Student: The binder, a nanobody, covers an acidic helix and neighbouring loops on PhiH1 repressor-like protein from Halobacteria. Both chains are numbered sequentially, without an antibody numbering scheme.

Target: MMLLQLPTDRLILEELQDGRNLGANIADEIDRHKKTATKRLNQLEDYGLVRNIGRGVYEITPRGEIALAHIDEYDRESDQLEALIESEIESTE

Starting binder: EVQLVESGGGLVQPGGSLRLSCAASGYISGIEVIGWYRQAPGKGREFVAAIYSDGRTVYADSVKGRFTISRDNSKNTVYLQMNSLRAEDTAVYYCAAREKGSYRYAYWGQGTQVTVSS

Predicted starting complex, target first:
């Protein structure tokens, strides 16, 4: 199940939309403790929204970009965002 | 490595029902999502339904209320119960699997044809 923590997860995805980045730099940019940002990055990676490409460098994935584009529609009690991601991922080929 | 084999496709009249099966084998412990996609002639591939490892299900709007995805863990098989079938449901249906931590479906079955015709 995809449970986002807002605004932190949105801020992480927005930072990575500008390009791949170190987790420590992301933490500094969004004004969060490194442990907090790392926990969220690991969770976002488990959801497939970001990817660790090695040595603590992360990048946003196509699923992450779709999630961010629709993130204002996120509802913790609904799977609407997951359905939007699944519907759009194949249409964006 | 994961192998997916679909079955249960066929010819059915509008309003009818079919149940598709997706049998999964191989290294399935790392799979987060098993889903169904379909592709009609001359069209792009379209999401239908998915079931997550925790049991949550998601559906495309076009099939909500008519299709039900379910899983039998003892058989490592995912089912798609398709009711109230319409001509626009005619397509090749593909089972696909996505690993935990991956952003794409890496494993695809061969597809099974569903034809809804008067």
């Amino acid at each position: 199940m995809m449970l986002l923590q807002l605004p932190t997860d949105r801020l992480i995805l927005e930072e990575l939309q500008d390009g791949r980045n170190l987790g420590a730099n992301i933490a500094d940019e969004i004004d969060r403790h490194k442990k907090t940002a790392t926990k969220r990055l690991n969770q976002l990676e488990d959801y497939g929204l970001v990817r660790n490409i090695g040595r603590g460098v992360y990048e946003i994935t196509p699923r992450g970009e779709i999630a961010l584009a629709h993130i204002d529609e996120y509802d913790r009690e609904s799977d609407q965002l997951e359905a939007l991601i699944e519907s759009e991922i194949e249409s964006t080929e | 490595e994961v192998q997916l084999v679909e079955s249960g496709g066929g010819l059915v009249q509008p309003g009818g029902s079919l149940r598709l099966s997706c049998a999964a084998s191989g290294y399935i412990s790392g799979i987060e999502v098993i889903g169904w996609y379909r592709q009609a002639p001359g069209k792009g591939r379209e999401f239908v339904a998915a079931i997550y490892s925790d049991g949550r299900t998601v559906y495309a709007d076009s099939v909500k209320g008519r299709f039900t995805i379910s899983r039998d863990n003892s058989k490592n098989t995912v089912y798609l119960q398709m009711n109230s079938l319409r001509a626009e449901d005619t397509a090749v249906y593909y089972c696909a699997a996505r690993e935990k931590g991956s952003y794409r479906y890496a494993y695809w079955g061969q597809g099974t044809q569903v034809t809804v015709s008067s």

Tutor: All the structures and outcomes here are computed, not measured. Each design mutates the binder and is compared with the parent, the best design so far.

Student: The first design has Val58 to Ala and Tyr59 to Thr in CDR2, plus Ser102 to Gly in CDR3. Val58 rests against target Glu82 and Ala83, Tyr59 grazes Ala83, and Ser102 has no lasting partner. Gain, loss or neutral?

Tutor: A predicted gain, so this becomes the parent. Ala58 keeps valine's contacts, Thr59's backbone hydrogen-bonds to target Asp79, and Gly102 brushes Arg63. Binder Arg104 and Tyr105 add bonds to target Ile89 and Glu90, respectively. Smaller side chains may allow closer seating, but no single mutation can be credited.

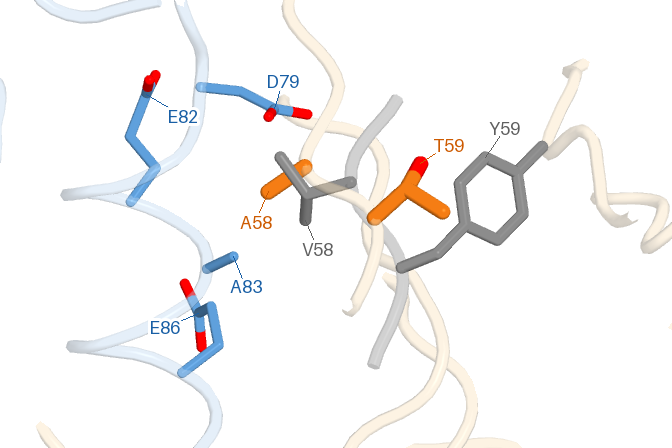
Val58 to Ala and Tyr59 to Thr near target Asp79, Glu82 and Ala83, with old side chains gray, new ones orange and target residues blue. Here and below, any dashes link polar atoms that lie close in one sampled model; a bond that most other predictions lack is treated as absent in the text.

Student: Glu32 in CDR1 makes no stable contact. What happens to binding when the binder carries Glu32 to Phe?

Tutor: It probably improves, and Phe32 is carried forward. The ring lies against target Tyr47, and binder Asp54 gains a bond to target Met1's backbone, though Arg56 loses its salt bridge to target Glu82. An aromatic partner plausibly suits Tyr47 better than a carboxylate on an already acidic surface.

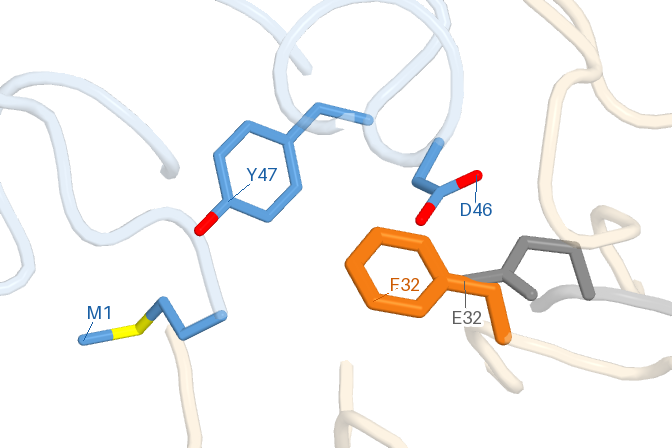
Glu32 to Phe beside target Asp46 and Tyr47.

Student: Tyr105 in CDR3 touches and hydrogen-bonds to target Glu86 and Glu90. Would Tyr105 to Thr, if built, beat the parent?

Tutor: Probably not; it would fall far short, with no reliable placement on the target. Threonine keeps a hydroxyl but presumably lacks the reach and broad face that tyrosine offers those glutamates.

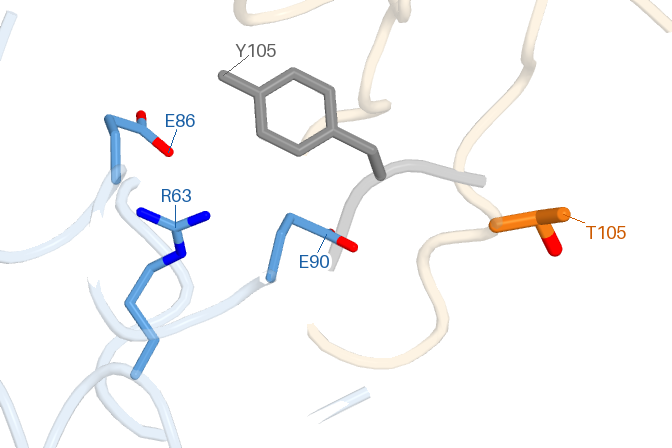
Tyr105 to Thr laid onto the parent's pose, near target Glu86 and Glu90.

Student: Thr57 in CDR2 only skims target Met1 and Asp79. What happens to binding with Thr57 to Tyr?

Tutor: It likely goes down sharply. Tyr57 forms a backbone-to-backbone hydrogen bond with Met1, and binder Ala58 now touches Asp79. These added contacts do not explain the decline.

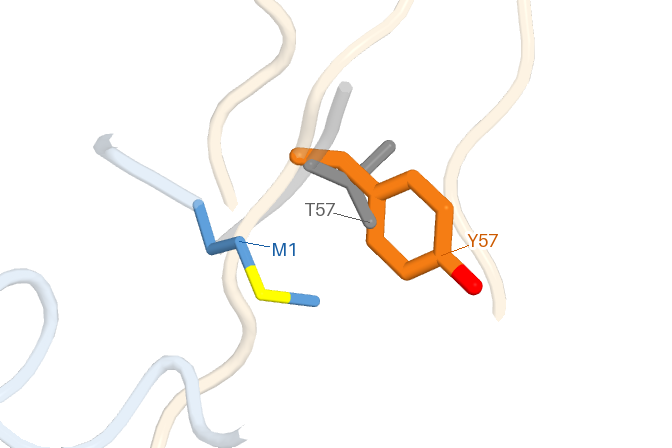
Thr57 to Tyr by target Met1, with the parent laid onto the new pose.

Student: Tyr103 in CDR3 leans on target Thr61 and Pro62, and its backbone bonds to Arg63. Is Tyr103 to Ser harmful or helpful?

Tutor: Very harmful, by prediction, and the binding position becomes uncertain. Serine could still offer the backbone bond, so the missing ring against that loop is the likelier cause.

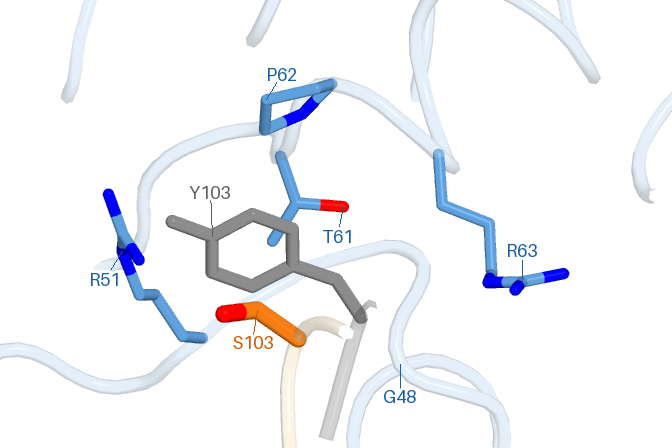
Tyr103 to Ser laid onto the parent's pose, near target Thr61, Pro62 and Arg63.

Student: Next come Phe32 to Met, Arg98 to Lys and Tyr103 to Arg. Phe32 meets target Tyr47, and Tyr103 the Pro62 loop. Arg98 in CDR3 bonds to Tyr47's backbone, pairs with Glu86 and touches the like-charged Arg63. What is the impact on binding strength?

Tutor: Predicted strength decreases greatly, and no dependable pose emerges. Two rings are gone, and Arg103 may be repelled by target Arg51 and Arg63, but the effects cannot be separated.

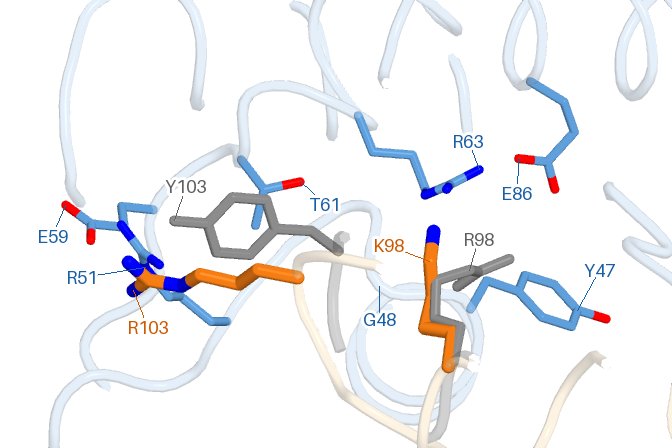
Tyr103 to Arg and Arg98 to Lys laid onto the parent's pose, near target Tyr47, Arg51, Arg63 and Glu86.

Student: Take Phe32 to Met alone, replacing the ring against target Tyr47. Gain, loss or neutral?

Tutor: A large predicted loss. Met32 touches target Asp46 instead, while binder Arg98 loses its salt bridge to Glu86 and Gly101 its backbone bond to Asp46. Hydrophobicity alone seems insufficient here; a flat, rigid ring may be what matters.

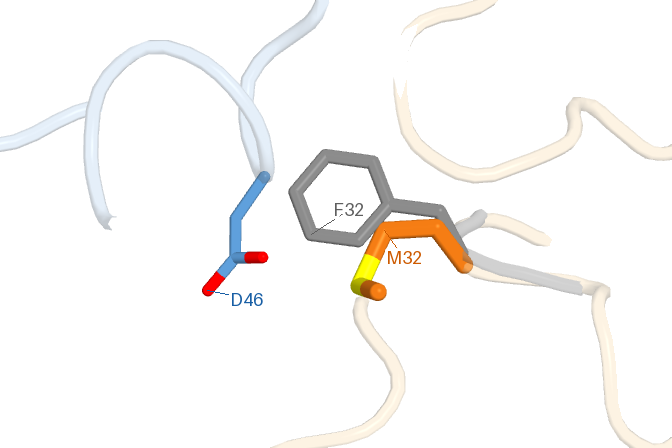
Phe32 to Met by target Asp46, with the parent laid onto the new pose.

Student: Tyr52 in CDR2 touches target Met1 and Glu82 and hydrogen-bonds to Glu86. Tyr103 covers Pro62, and Tyr105 engages Glu86 and Glu90. What happens to binding with Tyr52 to Thr, Tyr103 to Phe and Tyr105 to Trp?

Tutor: It probably deteriorates badly, leaving no trustworthy docking arrangement. Two positions stay aromatic, but both tyrosine hydroxyls that could serve Glu86 disappear, which may contribute.

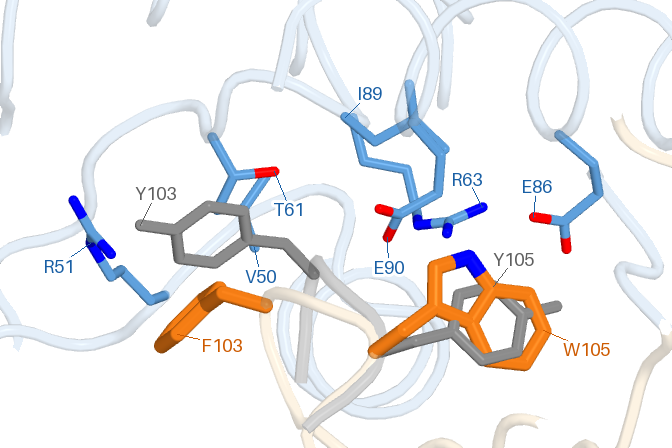
Tyr103 to Phe and Tyr105 to Trp laid onto the parent's pose, near target Thr61, Arg63, Glu86 and Glu90.

Student: Asp54 in CDR2 touches target Met1 and hydrogen-bonds to its backbone. Would Asp54 to Asn beat the parent?

Tutor: Probably not; it would trail by a wide margin. Asn54 hardly reaches Met1, and binder Tyr37 loses a bond to target Glu86's backbone, although Tyr103 picks up target Arg51. In this pose, a negative charge may suit the target's amino terminus better than a neutral amide.

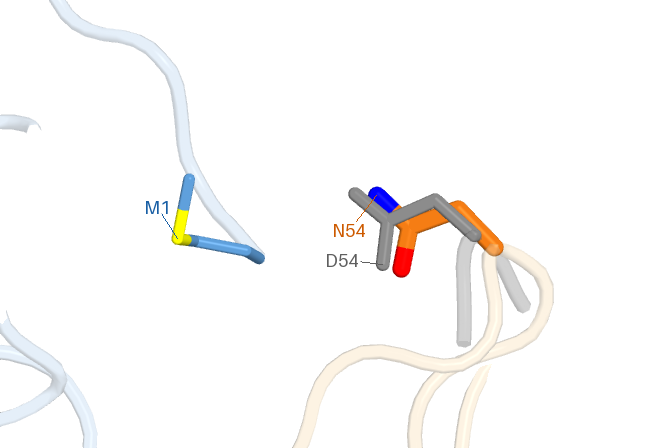
Asp54 to Asn beside target Met1.

Student: Now Asp54 to Tyr, Lys100 to Leu and Tyr105 to Ile. Asp54 holds target Met1, Lys100 in CDR3 forms a salt bridge with Asp46, and Tyr105 bonds to Glu86 and Glu90. What happens to binding?

Tutor: It likely drops steeply, and the modelled complex is unreliable. Leucine and isoleucine cannot replace a salt bridge or a hydroxyl bond, though the Asp54 mutation could also be responsible.

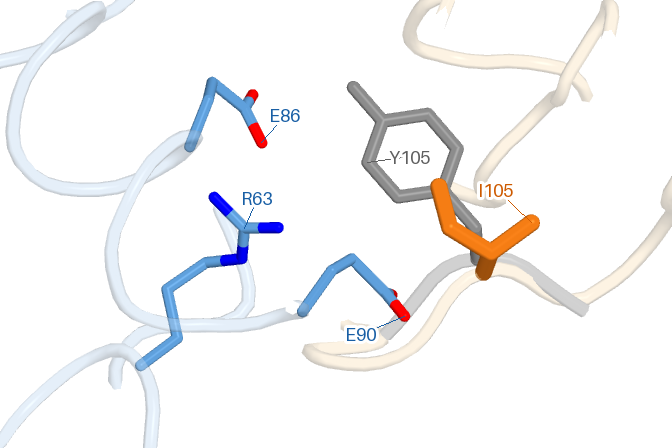
Tyr105 to Ile laid onto the parent's pose, near target Glu86 and Glu90.

Student: Arg56 in CDR2 touches target Met1. In CDR3, Gly101 bonds backbone to backbone with Asp46, and Gly102 brushes Tyr47 and Gly48. Are Arg56 to Gln, Gly101 to Phe and Gly102 to Met harmful or helpful?

Tutor: Strongly harmful together, apparently, as the prediction finds no convincing fit. Replacing both glycines might crowd or stiffen the loop, but that does not show that either position alone must stay small.

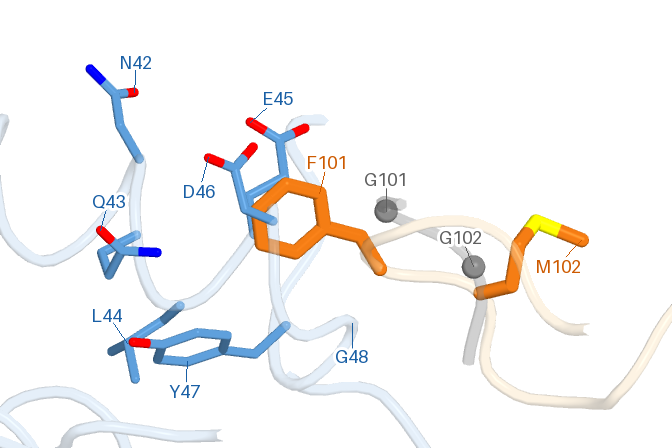
Gly101 to Phe and Gly102 to Met laid onto the parent's pose, near target Asp46, Tyr47 and Gly48.

Student: Tyr52 and Tyr105 both bond to target Glu86, while Thr57 skims Met1 and Asp79. How do Tyr52 to Ser, Thr57 to Gln and Tyr105 to Glu affect binding strength?

Tutor: It is expected to decrease severely, with the binder's location left in doubt. Ser52 is probably too short for Glu86, and Glu105 would bring negative charge toward target glutamates. Their separate costs are unknown.

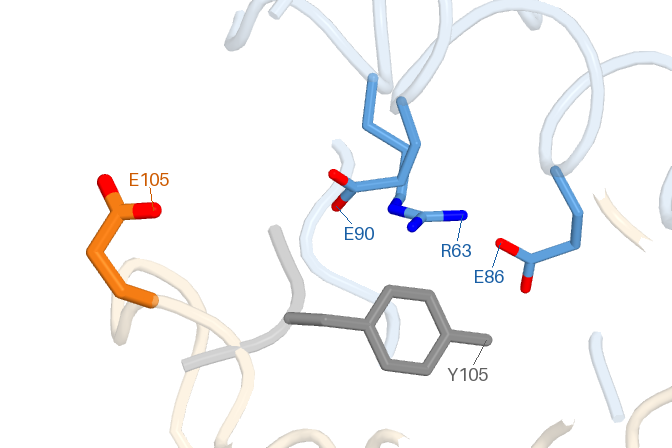
Tyr105 to Glu laid onto the parent's pose, near target Glu86 and Glu90.

Student: Arg56 touches target Met1, Arg98 pairs with Glu86, and Arg104 in CDR3 pairs with Glu93. Are Arg56 to Ser, Arg98 to Glu and Arg104 to Tyr a gain, a loss or neutral?

Tutor: A heavy predicted loss, without a credible pose. Glu98 might have suited target Arg63, but stripping three positive charges and adding a negative one plausibly works against this acidic surface.

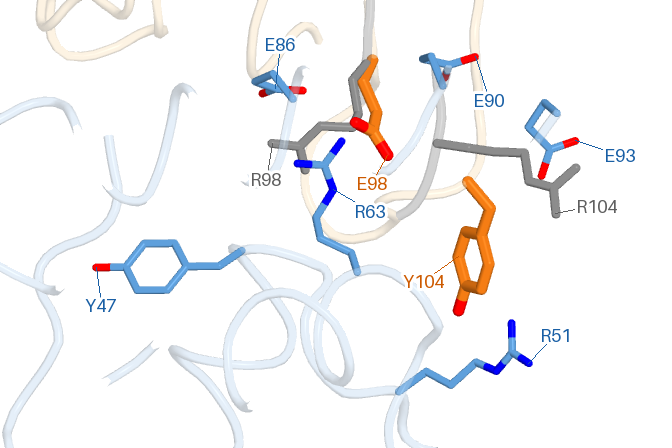
Arg98 to Glu and Arg104 to Tyr laid onto the parent's pose, near target Arg63, Glu86 and Glu93.

Student: Gly101 bonds to target Asp46, Tyr103 lies along Thr61 to Arg63, and Arg104 pairs with Glu93. What happens to binding with Gly101 to Thr, Tyr103 to Met and Arg104 to Lys?

Tutor: It probably deteriorates, though less drastically. Thr101 grazes target Arg51, Met103 keeps only Pro62, and Lys104 touches Glu90 instead of Glu93. Binder Arg56 regains target Glu82, but Tyr52 and Asp54 leave Met1. The weakened CDR3 contacts may account for the decline.

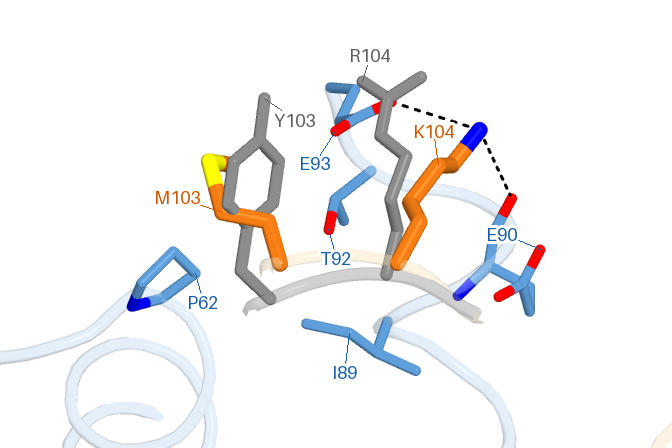
Tyr103 to Met and Arg104 to Lys near target Pro62, Glu90 and Glu93, with the parent laid onto the new pose.

Student: Gly101 has its backbone bond to target Asp46. Would Gly101 to Tyr beat the parent?

Tutor: Most likely, yes, and it becomes the new parent. Tyr101 hydrogen-bonds to target Glu45 and nestles against Glu45, Arg51 and Thr61. The pose shifts: binder Phe32 adds target Arg63 and Arg56 adds Tyr47, while Asp54 releases Met1. A long ring with a polar tip seems to suit this patch. The earlier phenylalanine and threonine each lacked one of those features, but also came with other mutations.

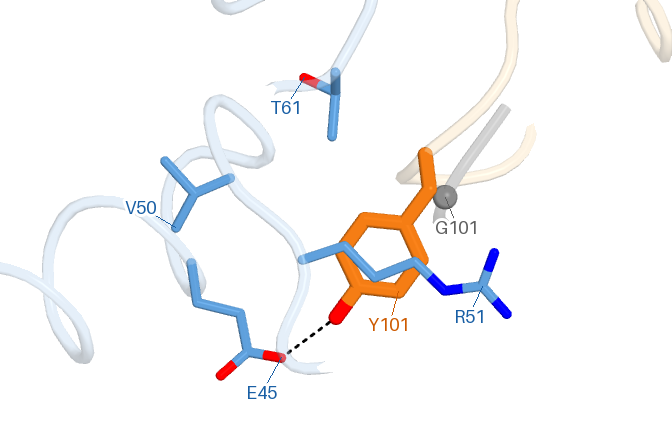
Gly101 to Tyr near target Glu45, Arg51 and Thr61, with the parent laid onto the new pose.

Student: In this parent, Tyr52 touches target Glu82 and bonds to Glu86, Ala58 meets Glu82 and Ala83, and Tyr103 rests on Pro62 and Ile89. What happens to binding with Tyr52 to Phe, Ala58 to Gln and Tyr103 to Glu?

Tutor: It likely falls a long way. Phe52 stays against both glutamates without the hydrogen bond, Gln58 keeps only Ala83, and Glu103 touches Thr61 and pairs with target Arg51. The binder moves, and its Phe32 loses target Tyr47 and Arg63. The new salt bridge apparently cannot offset these losses.

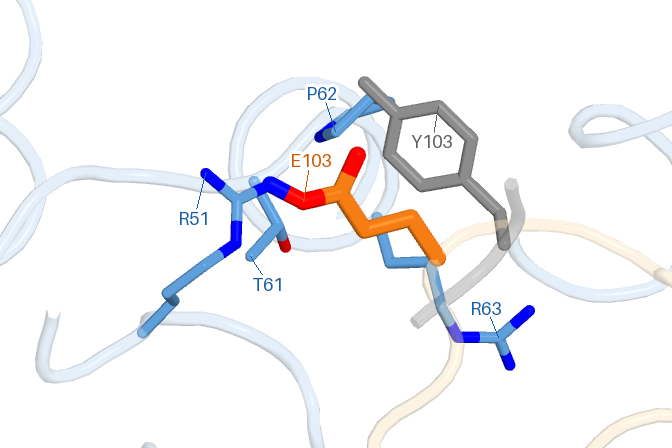
Tyr103 to Glu near target Arg51, Thr61 and Pro62, with the parent laid onto the new pose.

Student: Ala58 sits against target Glu82 and Ala83. Is Ala58 to Arg harmful or helpful?

Tutor: Very harmful, by prediction, with no well-supported pose. Positive charge looks attractive beside target Asp79 and Glu82, but a spot that accepts valine and alanine probably lacks room for arginine.

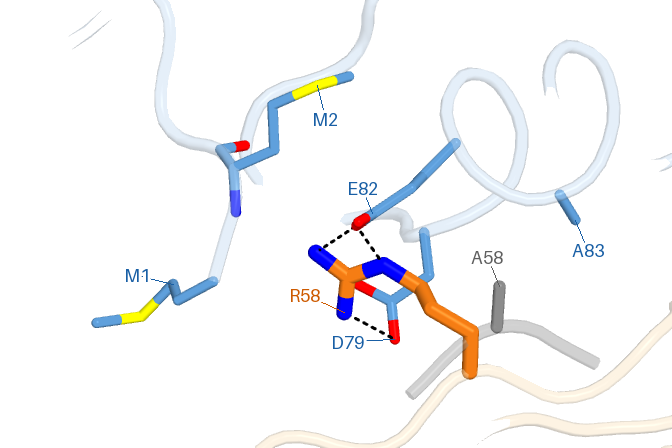
Ala58 to Arg near target Asp79, Glu82 and Ala83.

Student: Which design is best overall, and what does this target want?

Tutor: The Gly101 to Tyr design, which also carries Phe32, Ala58, Thr59 and Gly102. It is predicted to bind far better than the start, with a confidently modelled interface.

Final binder: EVQLVESGGGLVQPGGSLRLSCAASGYISGIFVIGWYRQAPGKGREFVAAIYSDGRTATADSVKGRFTISRDNSKNTVYLQMNSLRAEDTAVYYCAAREKYGYRYAYWGQGTQVTVSS

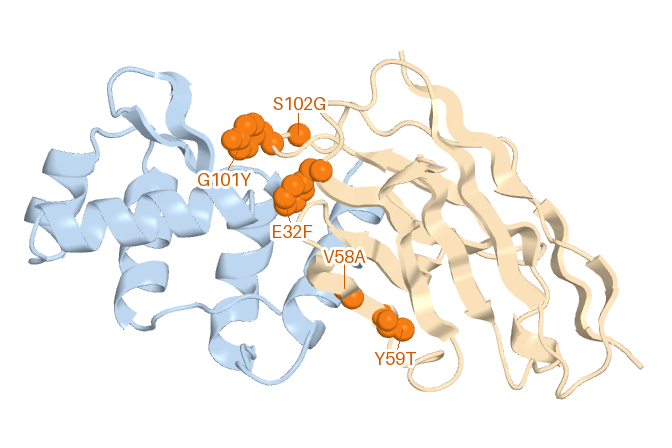
The whole final complex, with the target pale blue, the binder pale orange and side chains that differ from the start as orange spheres.

Tutor: The predictions favor aromatic rings at binder positions 32, 101 and 103: phenylalanine against target Tyr47 and Arg63, a tyrosine reaching Glu45 and Arg51, and another over Pro62 and Ile89.

Along the acidic helix, they favor hydrogen-bond donors and positive charges with room to fit. Binder Tyr52 bonds to target Glu86, Arg56 pairs with Glu82, Arg45 and Arg98 with Glu90, and Lys64 with Asp79. Framework Tyr37, Phe47 and Trp108 add packing, and binder position 58 should stay small.

They disfavor bulk at binder positions 57 and 58, giving up the rings at 32 and 103, and trading several arginines for neutral or acidic residues. Binder Asp54 and Tyr105 also deserve caution: neither is a main contact in the final pose, but replacing either alone was predicted to be costly in the earlier one.